# Reading a Minibinder's Interface, One Substitution at a Time

The target is an IraD/Gp25-like domain-containing protein from Paenibacillus, possibly a single domain of it, and its partner here is a 63-residue minibinder.

Target sequence: MADSRWIHRAETEPVGELQRRAWSQAFQNSNIDLTAISLNVRGGVHVDYTDYMEHPIPLVSDRLLEVLTLYQPRLKRRAAVLTDRERMTQETYWAIHPPELANVLSPHTKRRMDGSLEQLVLRREMAEVPLFQLVDLRETVMIVNLALAESILRRDITGVRLVKLEQELTA

Starting binder: MSREEVDRNYGDETVDYFRRRYGLSDDEAERLRYLDRATWGDPDDETEEGREFREFIRRLRRR

Modelled complex:
């Protein structure tokens, strides 16, 4: 079993839910605009520059982007520069915005008493979509198909934790 | 997970996807299988297999 663990990274100023949603909407409205995003790395913290970073927004390395674009060449993305002023270094990433899909949950999805997900089950037809964001939930969840998961696992990509969904294996 | 474990548990998921997506012939699928497995680690420009893999995919996208 391949596990990638998140390691806390230097953070820019906090990005709240409203800021994240505004960012997503701006991405959809100007998805081809190439203005780079500038993010400052918080000083005094050891920074682990993995291939995938979830916070403050989904960021991928050049290496991971190349894998993703094998499957989704039109993946919406914008260059992002992470600046560490204490170390006088910069790292280039890509902020990505995969398609947001709704109504993709199977009726077999299980929820707890407070409404949180106990078990996520996708409709069978979604197994062929390579990469998308699930918008039926309060939190954003990235879903990949089995082929893209295989490609990620084979290439030793860091910072990604892949969780296998029951429906994808039983067709 | 090791390369052998991934191949055992997932197998040819990548090849099967591209076969369905682009309607690959048997020869094309066999070629893709070789290139996909040979690029373990990084499919960038640094190796001959990596360059061949990207060119193979580029040709498929133009069809």
């Amino acid at each position: 079993m391949a596990d990638s663990r998140w390691i806390h990274r230097a953070e820019t100023e906090p990005v709240g839910e409203l800021q994240r949603r505004a960012w997503s909407q701006a991405f959809q409205n100007s998805n081809i605009d190439l203005t780079a995003i500038s993010l400052n790395v918080r000083g005094g913290v050891h920074v682990d520059y993995t291939d995938y970073m979830e916070h403050p927004i989904p960021l991928v390395s050049d290496r991971l982007l190349e894998v993703l674009t094998l499957y989704q060449p039109r993946l919406k993305r914008r260059a992002a520069v992470l600046t560490d002023r204490e170390r006088m270094t910069q790292e280039t990433y890509w902020a990505i915005h995969p398609p947001e899909l709704a109504n993709v949950l199977s009726p077999h999805t299980k929820r707890r008493m407070d409404g949180s997900l106990e078990q996520l089950v996708l409709r069978r037809e979604m197994a062929e979509v390579p990469l998308f964001q699930l918008v039926d939930l309060r939190e954003t969840v990235m879903i990949v198909n089995l082929a893209l998961a295989e490609s990620i696992l084979r290439r030793d990509i860091t910072g990604v934790r892949l969780v296998k969904l029951e429906q994808e294996l039983t067709a | 997970m090791s390369r052998e474990e991934v191949d055992r548990n997932y197998g040819d998921e990548t090849v099967d996807y591209f076969r369905r997506r682009y309607g690959l012939s048997d020869d094309e699928a066999e070629r893709l299988r070789y290139l996909d497995r040979a690029t373990w680690g990084d499919p960038d420009d640094e190796t001959e297999e990596g360059r061949e893999f990207r060119e193979f995919i580029r040709r498929l996208r133009r069809r």

The site on the target includes a helix bearing Glu66, Leu70 and Tyr71, another running from Leu146 to Arg154, and nearby loops. Every structure and binding outcome below comes from computer prediction rather than measurement.

## Trial 1: D7N and E13R

Problem: Binder Asp7 forms a salt bridge with target Arg154, and binder Glu13 lies against target Leu146, Ala147 and Glu150. What do D7N and E13R do to binding?

Solution: They sharply impair predicted binding, leaving no reliable pose. Losing the salt bridge or adding a bulky cation could each be responsible.

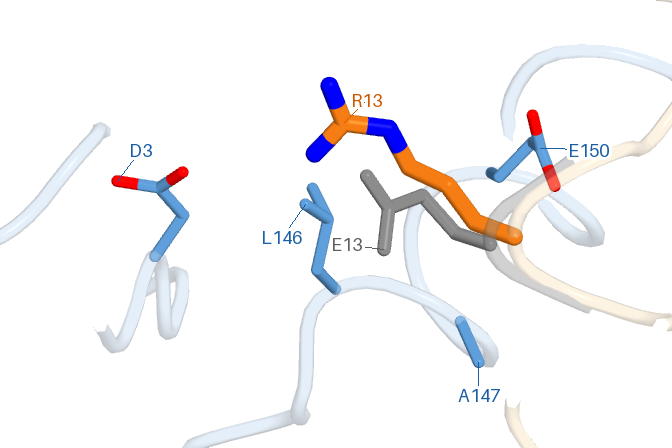
E13R beside target Leu146, Ala147 and Glu150, with the old side chain gray, the new one orange and target residues blue. Dashes in these pictures mark polar contacts in a single prediction; only those that persist from model to model count as bonds in the text.

## Trial 2: D36S and D44N

Problem: Binder Asp36 pairs with target Arg154 but sits near the like-charged Glu150, while binder Asp44 grazes target Glu66. Is binding preserved, improved or reduced after D36S and D44N?

Solution: Reduced, in the prediction. Ser36 makes no lasting contact, and Asn44 still only grazes Glu66. The salt bridge may be worth more than the repulsion costs, though the two substitutions cannot be separated.

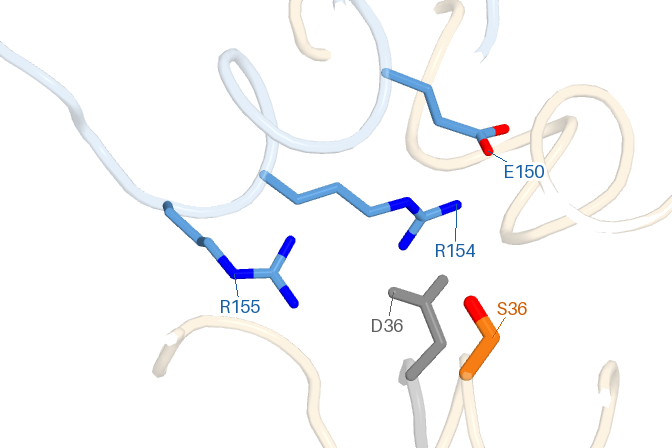
D36S with target Glu150, Arg154 and Arg155.

## Trial 3: E13I and R54D

Problem: Binder Glu13 rests on the target's Leu146 helix, and binder Arg54 pairs with target Glu66. How do E13I and R54D alter the interaction?

Solution: The modelled interaction is greatly diminished, with no dependable placement. Asp54 would put one acid opposite another, a plausible cause, but Ile13 may share the blame.

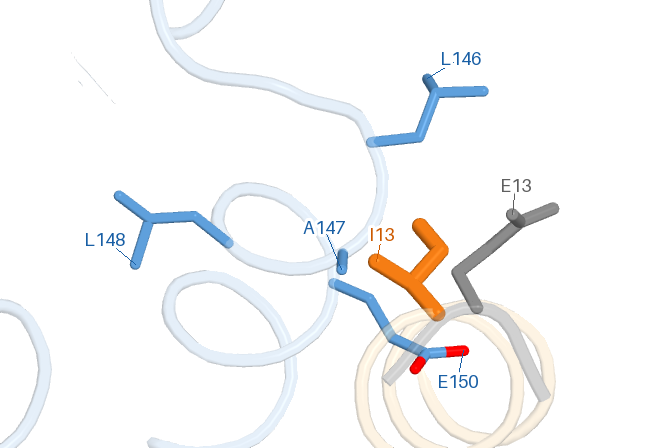
E13I with target Leu146, Ala147, Leu148 and Glu150.

## Trial 4: Y10R and R54M

Problem: Binder Tyr10, in a loop, covers target Leu146, Glu150 and Leu153, and binder Arg54 bridges to target Glu66. Do Y10R and R54M help or hurt?

Solution: They hurt predicted binding. Arg10 finds no stable partner, and Met54 trades the salt bridge for contact with target Leu70. Either the lost ring or the lost charge pair could account for it.

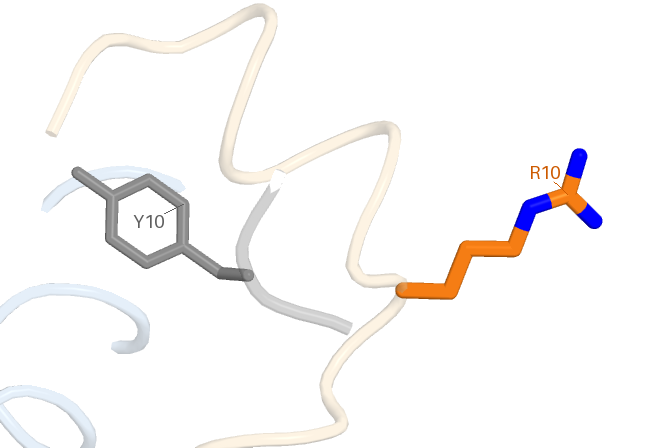
Y10R, with no target residue near enough to draw.

## Trial 5: T14D

Problem: Binder Thr14, in helix 2, hydrogen bonds to target Tyr71, Glu150, Ser151 and the backbone of Ala147. Could T14D weaken the interaction?

Solution: Yes, it is predicted to weaken it severely, and no trustworthy pose emerges. Threonine's small hydroxyl both donates and accepts hydrogen bonds. Aspartate probably cannot serve this network, and it brings negative charge next to Glu150.

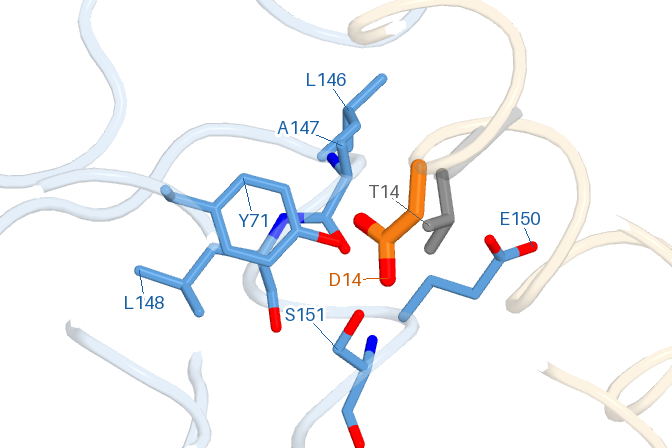
T14D among target Tyr71, Ala147, Glu150 and Ser151.

## Trial 6: Y17K

Problem: Binder Tyr17, about a turn along helix 2, nestles against target Tyr71, Pro130 and Ala147. What does Y17K do to binding?

Solution: It badly impairs computed binding, and the complex has no convincing arrangement. A thin, charged lysine is likely a poor replacement for a ring on this largely nonpolar patch.

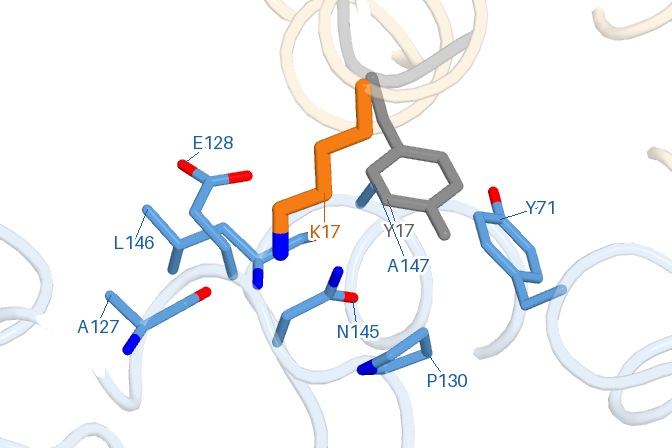
Y17K near target Tyr71, Glu128, Pro130 and Ala147.

## Trial 7: R37V

Problem: Binder Arg37, in helix 3, leans on target Arg154 despite their shared charge. Does R37V preserve, improve or reduce binding?

Solution: Predicted binding is reduced. Val37 has no persistent contact, and binder Gly11 loses its backbone hydrogen bond to Arg154. The long side chain's packing may have outweighed the repulsion, and valine also suits helices less well.

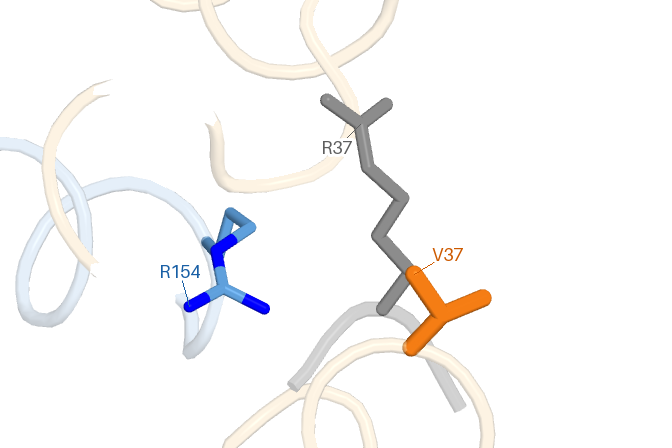
R37V beside target Arg154.

## Trial 8: E5I

Problem: Binder Glu5, in helix 1, has no regular contact with the target. How does E5I alter the interaction?

Solution: The computed interaction is diminished. Ile5 makes no regular contact either, but binder Asp7 loses its salt bridge to target Arg154. Any effect is presumably indirect.

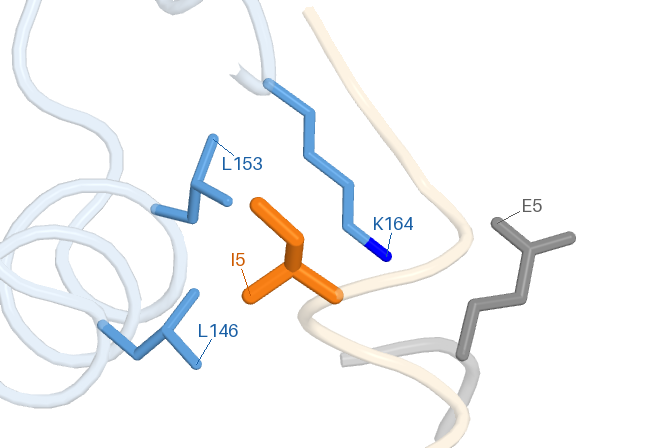
E5I with target Leu146, Leu153 and Lys164.

## Trial 9: Y17W

Problem: Binder Tyr17 sits on target Tyr71, Pro130 and Ala147. Does Y17W hurt or help?

Solution: It helps predicted binding, and this variant becomes the best design so far. Trp17 keeps Tyr71 and Ala147 but not Pro130. Its broader ring may cover the patch well, although no new contact explains the gain.

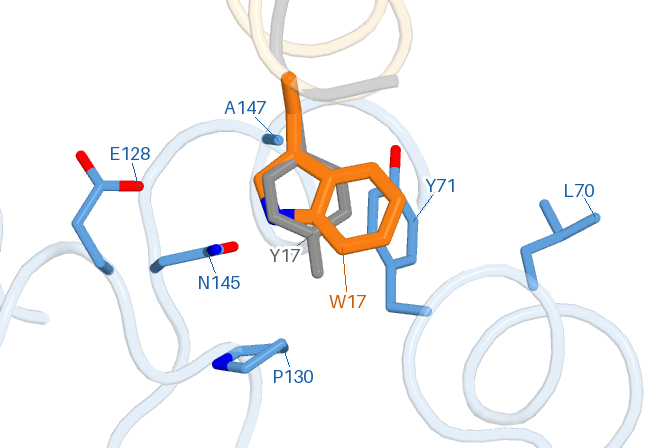
Y17W near target Tyr71, Pro130 and Ala147.

## Trial 10: W17Y and R61Q

Problem: Binder Trp17 touches target Tyr71 and Ala147, while binder Arg61, in helix 4, hydrogen bonds to the backbone of target Thr69 and Leu70. Could W17Y and R61Q weaken the interaction?

Solution: Unlikely; they are predicted to strengthen it, and both carry forward. Tyr17 holds the same partners, while Gln61 keeps the backbone bonds and meets target Pro73. Binder Asp44 gains a salt bridge to target Arg63, and binder Arg54 settles against target Glu66 and Leu70.

With tyrosine restored, only R61Q separates this design from the start, so it earns the credit over that sequence. A shorter, neutral donor may seat helix 4 more snugly.

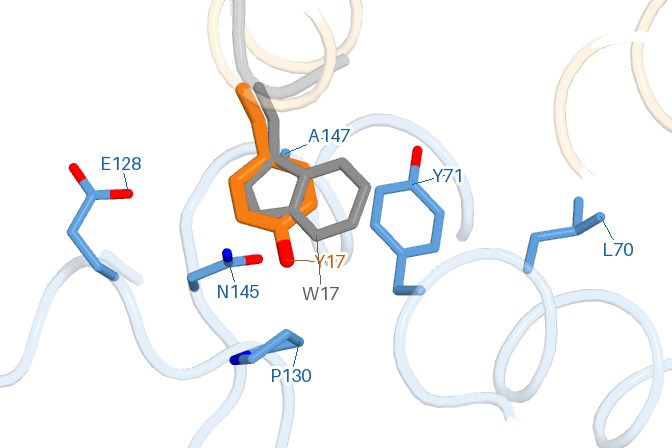
W17Y near target Tyr71, Pro130 and Ala147.

## Trial 11: T14M

Problem: Binder Thr14 still bonds to target Tyr71, Ala147, Glu150 and Ser151. What does T14M do to binding?

Solution: It strongly impairs predicted binding. Met14 retains only the backbone hydrogen bond to Glu150. Like the aspartate result, this suggests that the spot needs a compact hydroxyl.

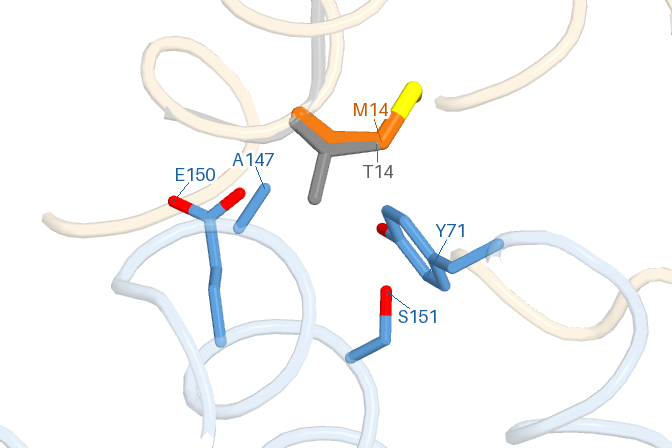
T14M among target Tyr71, Ala147, Glu150 and Ser151.

## Trial 12: M1F

Problem: Binder Met1, at the chain's tip, just brushes target Leu153. Is binding preserved, improved or reduced by M1F?

Solution: Reduced, according to the model. Phe1 reaches target Leu146, Leu153, Leu162 and Lys164, while binder Tyr10 slips off target Glu150. The contacts do not clearly explain the decline, a reminder that touching more is not always better.

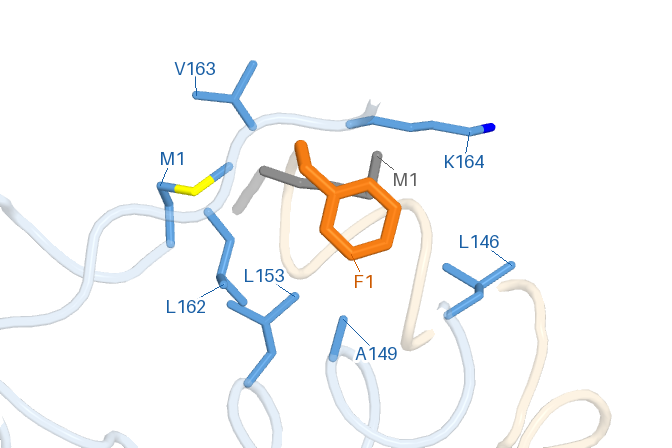
M1F with target Leu146, Leu153, Leu162 and Lys164.

## Trial 13: R3E and F18L

Problem: Binder Arg3 pairs with target Asp156 and bonds to the backbone of Arg154, while binder Phe18 presses on target Tyr71. How do R3E and F18L alter the interaction?

Solution: The predicted interaction is drastically diminished, with no credible pose. Glu3 would face another acid and Leu18 removes a ring-to-ring contact; either could matter.

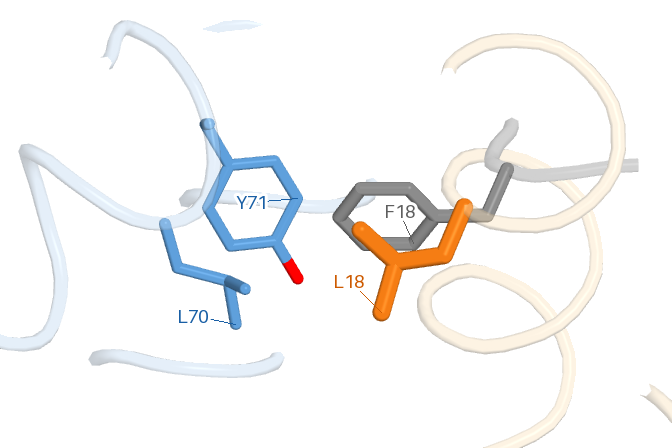
F18L beside target Leu70 and Tyr71.

## Trial 14: D12R

Problem: Binder Asp12, in the loop before helix 2, hardly meets target Glu150. Does D12R help or hurt?

Solution: It hurts modelled binding. Arg12 makes a backbone hydrogen bond to Glu150 but no salt bridge. The contacts leave the loss unexplained, though aspartate might stabilize the start of the helix.

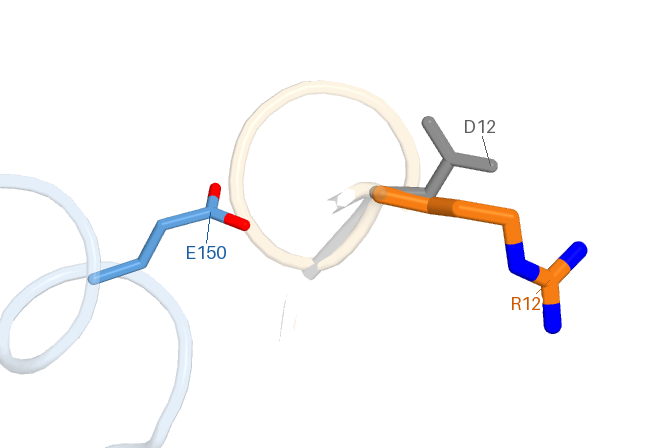
D12R beside target Glu150.

## Trial 15: R37T and R54F

Problem: Binder Arg37 now only skims target Arg154, while binder Arg54 lies on target Leu70 and pairs with Glu66. Could R37T and R54F weaken the interaction?

Solution: Yes, the prediction is weaker binding. Thr37 remains marginal, and Phe54 keeps the packing without the salt bridge. Binder Asp44 also loses target Arg63. The missing charge pairs are a likely cause, but Thr37 may contribute.

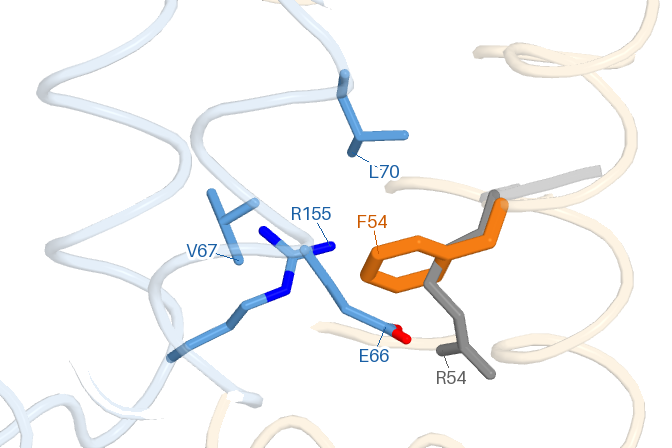
R54F with target Glu66, Val67, Leu70 and Arg155.

## Trial 16: R3Q and Y10Q

Problem: Binder Arg3 holds target Asp156 and the Arg154 backbone, and binder Tyr10 covers target Leu146 and Glu150. What do R3Q and Y10Q do to binding?

Solution: They impair predicted binding. Gln3 has no consistent partner, and Gln10 scarcely reaches Glu150. Glutamine offers neither the charge nor the flat ring, and both losses may count.

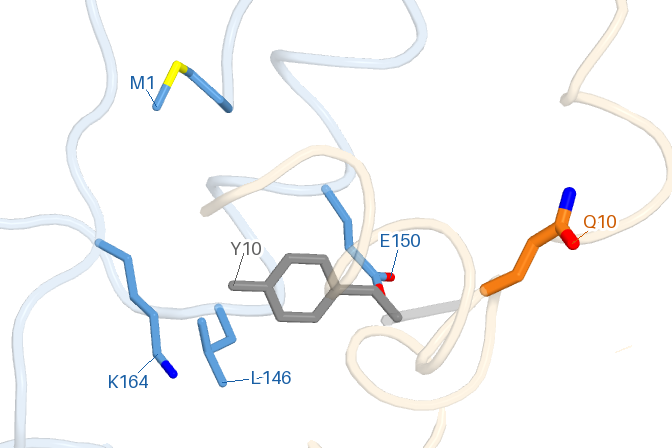
Y10Q near target Leu146, Glu150 and Lys164.

## What the target wants

The best design overall comes from trial 10. It differs from the start only by R61Q, yet its predicted binding is far better and its interface is confidently modelled.

Final binder: MSREEVDRNYGDETVDYFRRRYGLSDDEAERLRYLDRATWGDPDDETEEGREFREFIRRLQRR

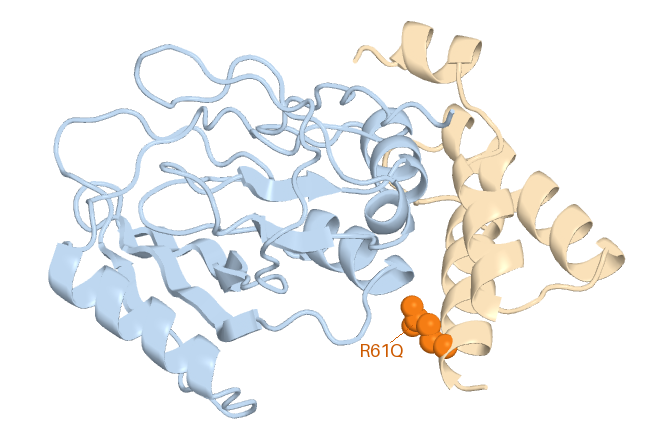
The final complex, with the target pale blue, the binder pale orange and the changed side chain as orange spheres.

The predictions favor a small hydroxyl at binder position 14, bonded among target Tyr71, Glu150 and Ser151, and an aromatic ring at binder position 17, over target Tyr71 and Ala147. At binder position 61, they favor glutamine against the backbone of target Thr69 and Leu70.

Paired substitutions give less certain support for keeping the binder's Tyr10, Glu13 and Phe18 as packing partners. The same holds for its charge pairs: binder Arg3, Asp36 and Arg54 with target Asp156, Arg154 and Glu66, respectively.

On the binder, the predictions argue against an acid or a long nonpolar chain at 14, lysine at 17 and valine at 37, and probably against acids at 3 and 54. Even the fringe positions 1, 5 and 12 are not free to change, as each substitution tried there lowers predicted binding.